Editing a minibinder against maleylpyruvate isomerase

The target is maleylpyruvate isomerase from Actinomycetes.

Target sequence: MTGAGADAVSGWLTAGEQRCRELVDQLTDADAAAPSRLPGWTRAHLVTHLARNADALVNLLTWARTGVVTPMYASAAKRGADIDAGAGRGASELRADLAGAAGRLAHAVRAMPDDAWSATVRTGQGREVPADQVLWLRVREVWVHQADLDLGGTLADLPGPLTDALLDEVTATFTGRGTGPAVELRAIDRPRVWRTGTGSVPTSGTGSVPTAGMGSVATAGTAGSGDTAPVRPVELSGAGWQLLGWLIGRVPADRLTVRPAGAVVAPPPPWI

Starting binder: MTFLERILRSPEGRLAAARELERRFAAFDAGGEDAEDLRRYLEELSRAAPARDDPEFEKQLRRFEYAVNYD

The predicted pose of the binder on its target:
């Protein structure tokens, strides 16, 4: 769950929806049929997904408003089939579909009673969240996928605070799943560091030193303590957007500074 | 060679894996399958699938990978 304030999330949503529509407004039929940056998806698949995702989020807001369960998607199979079915369309139909779906979501947001935003709904990934998280889910969709469209958008276009909120969420997600390489991500454009991957719980709790009895369960202590333990994770340094890009599989590690030099870093697991 | 790697080398094995995937996703949609267990199964299938051209199987894997990892 994001820590971003409601005003920030609303502003990011409005800007991201506009960004995607501006990119898609210039889409040609040939561009629509060509690959996006998402493996196996053309731009037509991705625009169709963005439209179906908007309608899926309307289902969650309807659930929150009415108390009647209306899941994001009828099934995982139906989600994929609907995206495939829409992907054969030309640019004009894709634009109209996206605009209509985004408009329906905007209408549903405006129609929400204030007290419905705290109602519990279930995301497509099975997490129970308050309905106000629908806005954050759409912010992720529009801002990450504006880069995936490969129509001139990039992750560098994200507002810096949004980039940081995504880094917070994705590092927490991978740590909570116990997946991904253990790395430290150091921003060079602001004083922020993130840690993620297997065993990446900030080592504050492992500050135990063998001299105080810590670290030397397996290592020297203590006086020194942990000096012989596996040392620091690999550090990746770059601009915040580059760190996010690597973490979500969109920027290769060779665009980052790796320490120690020459260290090999496994790619992170899939995320949006 | 793992069991999955052996199964996935043949079209029949890939069809059987695709049917099992459909079954597990139906259970997931109904709330009877744990999302983390399903993610692990998909990762195992992806790792075990040969770098071979079975476009329909790869499309199905990707569809489900997208469904369980992305909204």
């Amino acid at each position: 769950m994001t820590g971003a304030g409601a005003d920030a999330v609303s502003g990011w949503l409005t800007a991201g929806e506009q960004r995607c529509r501006e990119l898609v407004d210039q889409l040609t039929d040939a561009d629509a049929a060509a690959p996006s940056r998402l493996p196996g998806w053309t731009r037509a698949h991705l625009v169709t997904h963005l439209a179906r995702n908007a309608d899926a989020l309307v289902n969650l807001l309807t659930w929150a408003r009415t108390g009647v369960v209306t899941p994001m998607y009828a099934s995982a199979a139906k989600r994929g089939a609907d995206i495939d079915a829409g992907a054969g369309r030309g640019a004009s139909e894709l634009r109209a579909d996206l605009a209509g779906a985004a408009g329906r979501l905007a209408h549903a947001v405006r129609a929400m009673p204030d007290d419905a935003w705290s109602a519990t709904v279930r995301t497509g990934q099975g997490r129970e969240v308050p309905a106000d998280q629908v806005l954050w889910l759409r912010v992720r969709e529009v801002w990450v996928h504006q880069a995936d469209l490969d129509l001139g958008g990039t992750l560098a276009d994200l507002p810096g605070p949004l980039t940081d909120a995504l880094l917070d969420e994705v590092t927490a997600t991978f740590t909570g799943r116990g997946t991904g390489p253990a790395v430290e991500l150091r921003a060079i454009d602001r004083p922020r560091v993130w840690r993620t991957g297997t065993g990446s719980v900030p080592t504050s709790g492992t500050g135990s030193v063998p001299t105080a009895g810590m670290g030397s369960v397996a290592t020297a202590g203590t006086a020194g303590s942990g000096d012989t333990a596996p040392v620091r994770p690999v550090e990746l340094s770059g601009a915040g957007w580059q760190l996010l890009g690597w973490l979500i599989g969109r920027v290769p590690a060779d665009r980052l500074t790796v320490r120690p030099a020459g260290a090999v870093v496994a790619p992170p697991p899939p995320w949006i | 060679m793992t069991f999955l790697e052996r199964i996935l080398r043949s079209p029949e094995g890939r069809l059987a894996a695709a049917r099992e995937l459909e079954r597990r996703f139906a259970a997931f949609d109904a709330g009877g399958e744990d999302a983390e267990d399903l993610r692990r199964y998909l990762e195992e299938l992806s790792r075990a699938a040969p770098a071979r051209d079975d476009p329909e199987f790869e499309k199905q894997l990707r569809r489900f990978e997208y469904a369980v990892n992305y909204d």

Every structure and binding outcome here comes from prediction rather than experiment.

The first mutant is p.Phe64Asp, in the binder's fourth helix, where Phe64 rests against target Ala76. With this edit, binding would probably be compromised, and the starting binder remains the parent sequence. The mutant has no reliable modelled pose. An alanine offers a carboxylate little, so the likely cost is trading a hydrophobic contact for an unpartnered charge.

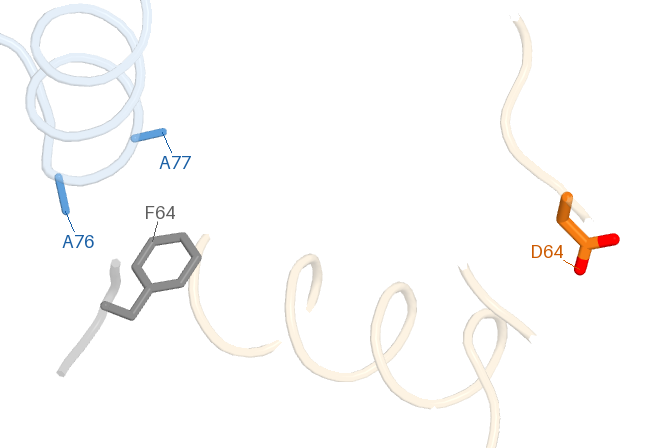
The p.Phe64Asp edit is overlaid on the parent's pose near target Ala76 and Ala77, with the old side chain gray, the new one orange and target residues blue. Only one of the repeated predictions is pictured each time, with dashes for its possible hydrogen bonds; only those that persist from model to model count as bonds in the text.

Next is p.Arg39Lys/p.Tyr66Trp/p.Tyr70Gln. Binder Arg39, in helix 3, lies against the like-charged target Arg177. Tyr66, in helix 4, contacts target Trp41 and hydrogen-bonds to the Pro39 backbone, while Tyr70, in the terminal loop, touches target Ile272. With these edits in place, the target is predicted to be engaged far worse than by the parent sequence, which stays. No trustworthy pose emerges. Altering both tyrosines may disrupt aromatic packing, but this mutant cannot apportion blame.

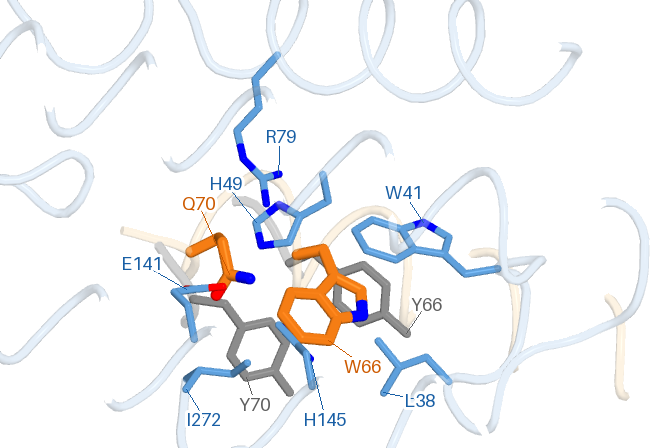
The p.Tyr70Gln and p.Tyr66Trp edits appear with target Leu38, Trp41, His49 and Ile272.

In p.Ala26Asp/p.Tyr70Phe, binder Ala26, in helix 2, starts without a lasting contact, and Tyr70 again starts against target Ile272. The predicted effect on binding is neutral, so neither edit is kept. Asp26 finds no partner, whereas Phe70 nestles among target Leu38, Trp41, His49, His145 and Ile272. Losing the hydroxyl may let the ring settle there, though the wider contact brings no evident gain.

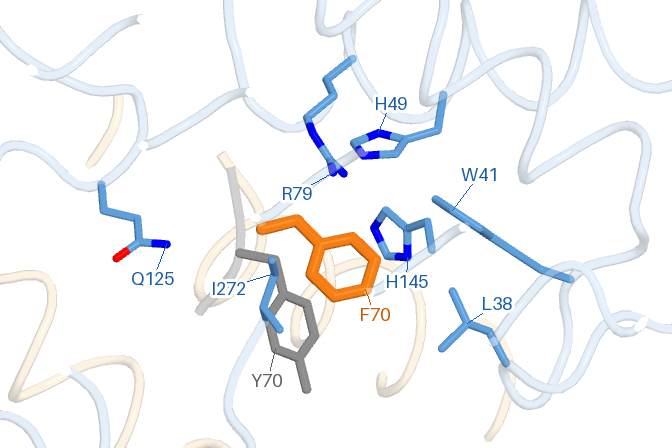
The p.Tyr70Phe edit is shown among target Leu38, Trp41, His49, His145 and Ile272.

The mutant p.Asn69Leu/p.Tyr70Phe pairs the same ring edit with one in helix 4, where binder Asn69 makes a backbone hydrogen bond to target Gln125. Here the takeaway is that predicted binding improves, and this becomes the parent sequence. Leu69 keeps that bond and adds packing against target Pro270 and Trp271. Phe70 occupies the same pocket, its backbone now bonding to target Arg79. Leucine's hydrophobic contact plausibly makes the difference, although it is never tested without Phe70.

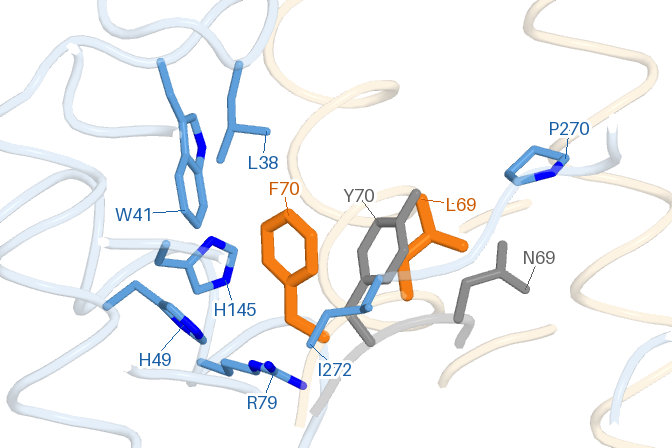
The p.Tyr70Phe and p.Asn69Leu edits are drawn with target Trp41, His49, Arg79, Pro270 and Ile272.

Now p.Tyr66Trp is made alone. Binder Tyr66 lies against target Leu38 and Trp41 and hydrogen-bonds to the Pro39 backbone. This edit would probably compromise binding severely, and it is dropped. The mutant cannot be placed with confidence. Tryptophan is bulkier and lacks the hydroxyl, so it may fit poorly and forfeit the bond. It could also account for the earlier triple mutant's result.

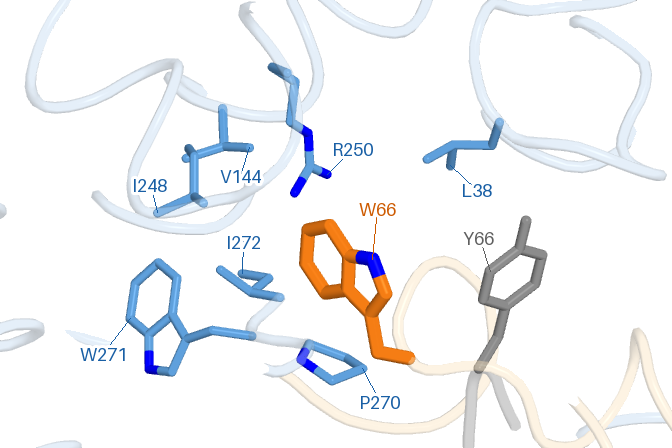
The p.Tyr66Trp edit is overlaid on the parent's pose near target Leu38, Pro270, Trp271 and Ile272.

With p.Arg63Lys, the edit falls on a helix 4 arginine that touches target Gly80 and forms a salt bridge with Asp84. The target is predicted to be engaged better than by the parent sequence, and Lys63 is carried forward. Yet the lysine holds no steady contact. Elsewhere, binder Asp29 gains contacts with target Ala76 and Ala77, and binder Glu43 bonds to target Thr179, while some backbone bonds disappear. The binder may shift slightly, but the contacts do not clearly explain the gain.

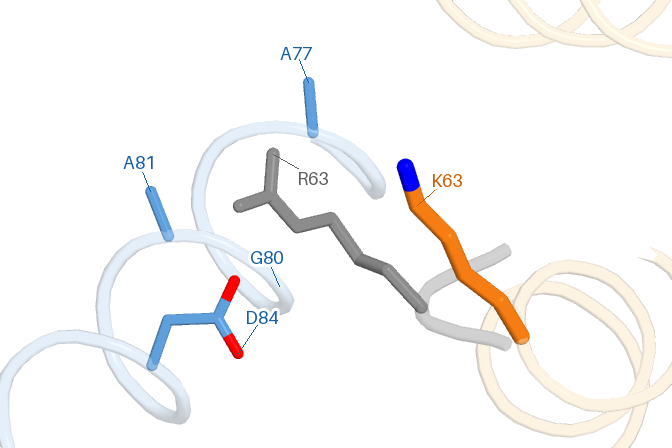
The p.Arg63Lys edit is shown beside target Gly80 and Asp84.

The next mutant is p.Phe28Leu/p.Asp71Glu. Binder Phe28, in helix 2, only grazes target Ala76. The terminal Asp71 forms salt bridges with target Arg127 and Arg140 and bonds through its backbone to Asn53 and Tyr73. The computed effect on binding is positive, and both edits are kept. Leu28 remains peripheral. Glu71 loses the Arg140 bridge but keeps the other bonds, packs against target Gln125 and hydrogen-bonds to the Gly124 backbone. Its extra reach may help, though the edits are not separated.

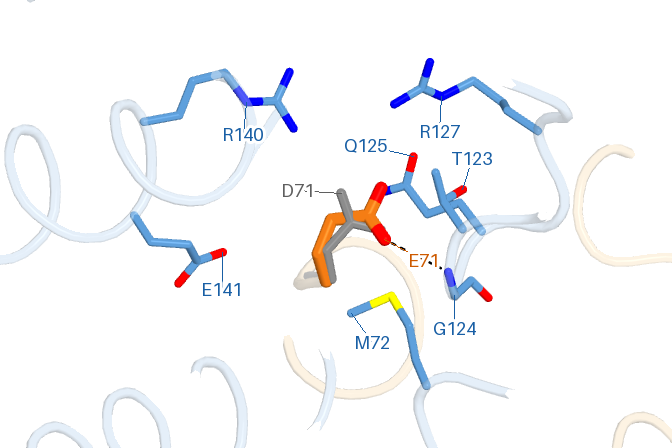
The p.Asp71Glu edit appears with target Gly124, Gln125, Arg127 and Arg140.

In p.Asp29Gln/p.Leu69Ile/p.Glu71Arg, binder Asp29, in helix 2, starts out bonded to the backbone of target Ala76 and Ala77. Leu69 rests on target Pro270, and Glu71 pairs with target Arg127. The takeaway is that predicted binding deteriorates sharply, so the parent sequence stands. No dependable pose is found. Placing a positive charge near the target's arginines is a likely culprit, but the other edits may contribute.

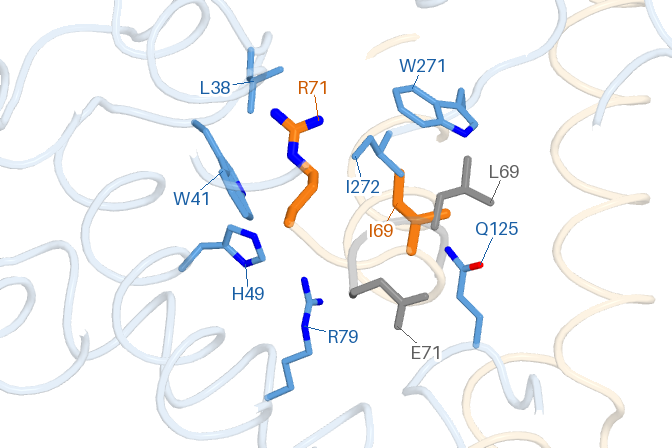
The p.Glu71Arg and p.Leu69Ile edits are overlaid on the parent's pose near target Arg79, Gln125, Trp271 and Ile272.

The edit p.Ala35Val changes a helix 3 alanine that scarcely reaches target Gln125. Binding would probably be improved, and Val35 joins the parent sequence. The valine packs against Gln125, and binder Ala67 gains a backbone bond to target Arg79. The added methyl groups likely close a small gap.

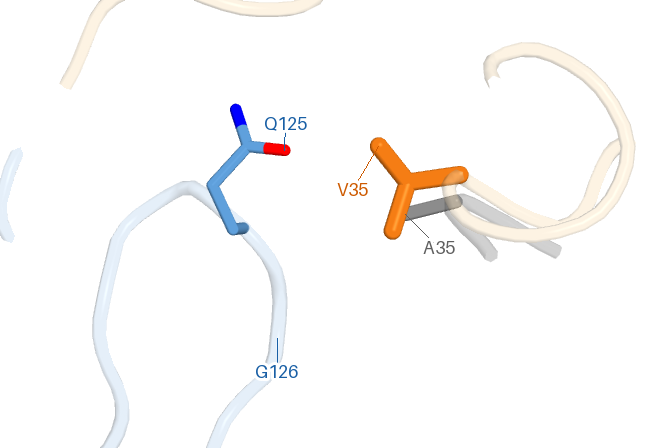
The p.Ala35Val edit is drawn beside target Gln125 and Gly126.

The mutant p.Glu65Pro/p.Leu69Tyr alters helix 4, where binder Glu65 touches target Pro270 and Leu69 lies against both Pro270 and Trp271. The target is predicted to be engaged far worse than by the parent sequence, and the edits are discarded. The pose becomes uncertain. Proline may distort the helix, or tyrosine may crowd the space leucine fills; either could suffice.

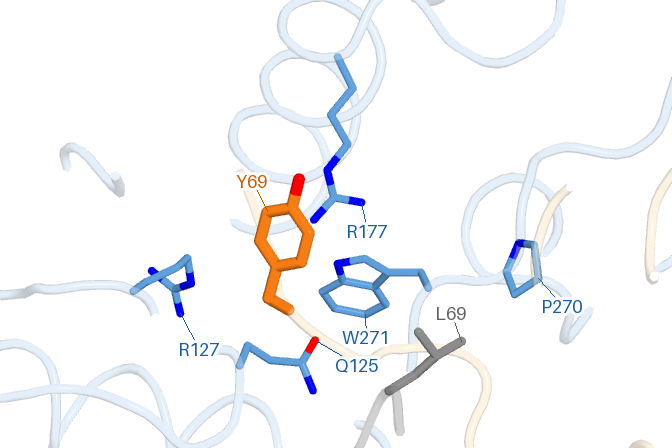
The p.Leu69Tyr edit is overlaid on the parent's pose near target Gln125, Pro270 and Trp271.

In p.Glu22Asp/p.Asp29Met/p.Lys63Asn, binder Glu22, in helix 2, and Lys63 have no stable partners, while Asp29 contacts target Ser75, Ala76 and Ala77. The predicted effect on binding is positive, and all three edits are retained. Asp22 takes up hydrogen bonding to the Ala77 backbone, and Met29 packs against target Gly124. Asn63 bonds to target Trp41, Asp84 and the Gly80 backbone. Elsewhere, binder Glu36 forms a salt bridge with target Arg177 as binder Arg39 moves from that like charge to target Pro270. Better-matched polar partners may explain the gain, but no single edit can be credited.

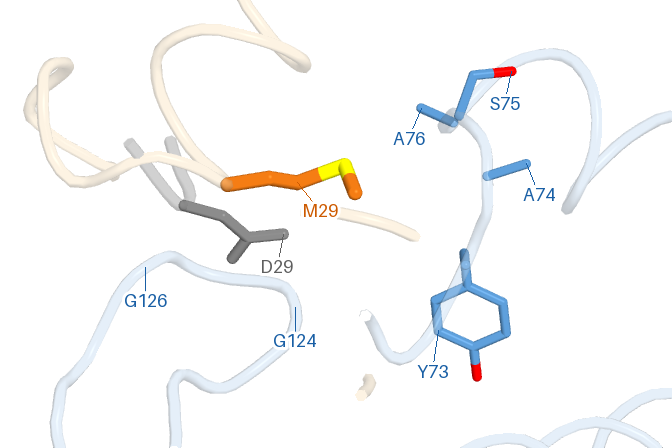
The p.Asp29Met edit is shown near target Ser75, Ala76 and Gly124, with the old binder overlaid on the new pose.

Next comes p.Ala26Asp/p.Ala67Ser. Binder Ala26 has no regular contact, and Ala67, in helix 4, packs against target Arg79 and bonds through its backbone to Gln125. The takeaway is that predicted binding deteriorates, so neither edit is adopted. Asp26 reaches target Ser75 and Ala76, but Ser67 only brushes Arg79, and binder Asp22 and Asn63 lose bonds to the target backbone. Serine may suit this close contact poorly, although Asp26, apparently harmless earlier, now touches the target and could share responsibility.

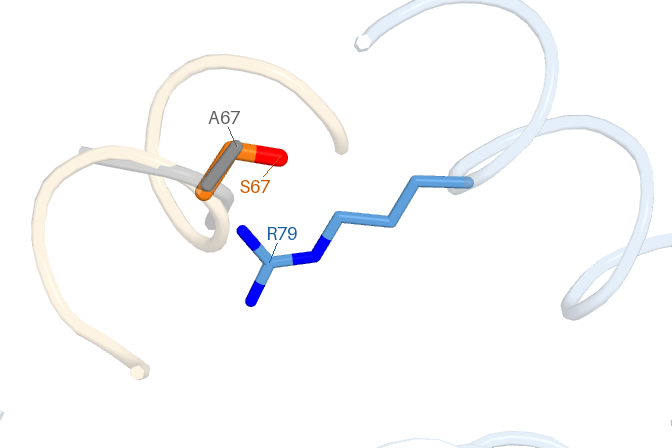
The p.Ala67Ser edit appears beside target Arg79.

The mutant p.Ser46Ala/p.Arg47Ala changes helix 3 residues that make no sustained contact with the target. Binding would probably be about the same, and the parent sequence is unchanged. Neither alanine makes contact, consistent with positions outside the interface.

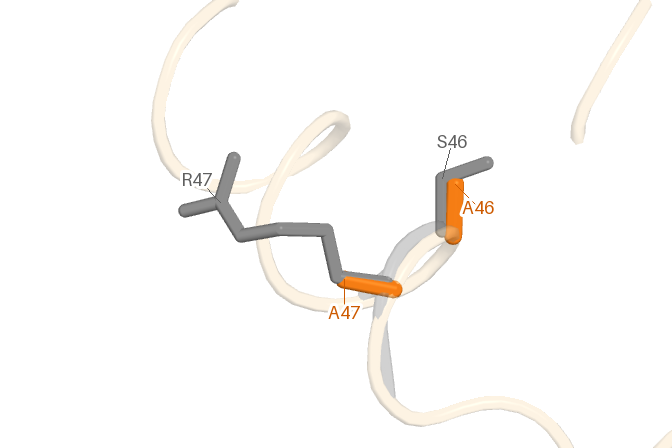
The p.Ser46Ala and p.Arg47Ala edits are shown with no target residue near enough to draw.

The edit p.Phe25Gly removes a helix 2 ring that rests on target Ala76. The target is predicted to be engaged worse than by the parent sequence, which is retained. Gly25 makes no steady contact. Binder Met29 now reaches target Tyr73 and Ala76, but Asp22 and Asn63 lose bonds to the target backbone. Glycine probably leaves a gap and may loosen the helix.

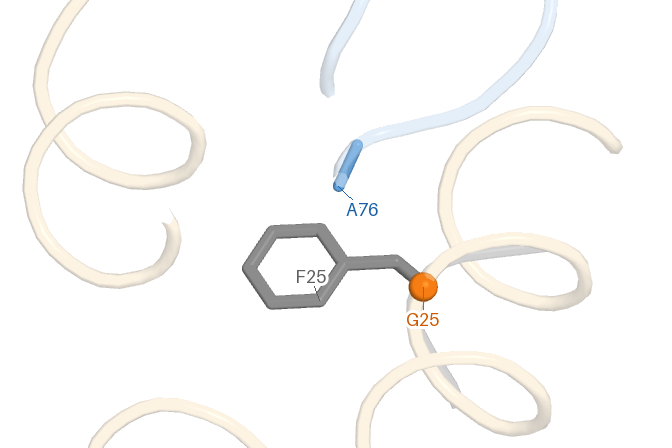
The p.Phe25Gly edit is drawn beside target Ala76.

The best design is therefore p.Glu22Asp/p.Phe28Leu/p.Asp29Met/p.Ala35Val/p.Arg63Asn/p.Asn69Leu/p.Tyr70Phe/p.Asp71Glu. It has a confidently modelled interface and is predicted to bind far better than the starting binder.

Final binder: MTFLERILRSPEGRLAAARELDRRFAALMAGGEDVEDLRRYLEELSRAAPARDDPEFEKQLRNFEYAVLFE

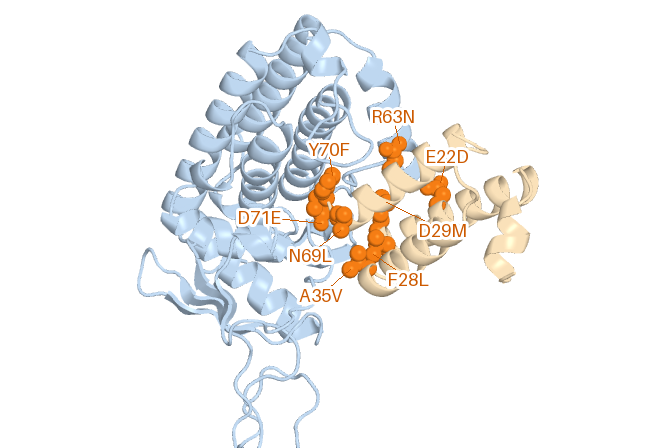
The final complex shows the target in pale blue, the binder in pale orange and side chains that differ from the start as orange spheres.

Against this target, the predictions favor an interface carried by the binder's fourth helix and tail, supported by helix 2. Single edits argue for keeping Phe25 and Phe64 against target Ala76, and Tyr66 beside target Leu38, Pro39 and Trp41. They also favor valine over alanine at binder position 35, although its contact does not persist in the final model.

Combined edits suggest a small, nonpolar Ala67 against target Arg79, an aliphatic Leu69 on target Pro270, an aromatic Phe70 in the pocket by target His49 and His145, and an acidic residue at binder position 71. They also support short hydrogen-bonding side chains at binder positions 22 and 63, with hydrophobic ones at 28 and 29 facing target Gly124 and Gln125.

The predictions disfavor glycine at binder position 25, aspartate at 64 and tryptophan at 66. Proline at 65, serine at 67, tyrosine at 69 and a positive charge at 71 are also suspect, though each is seen only alongside other edits.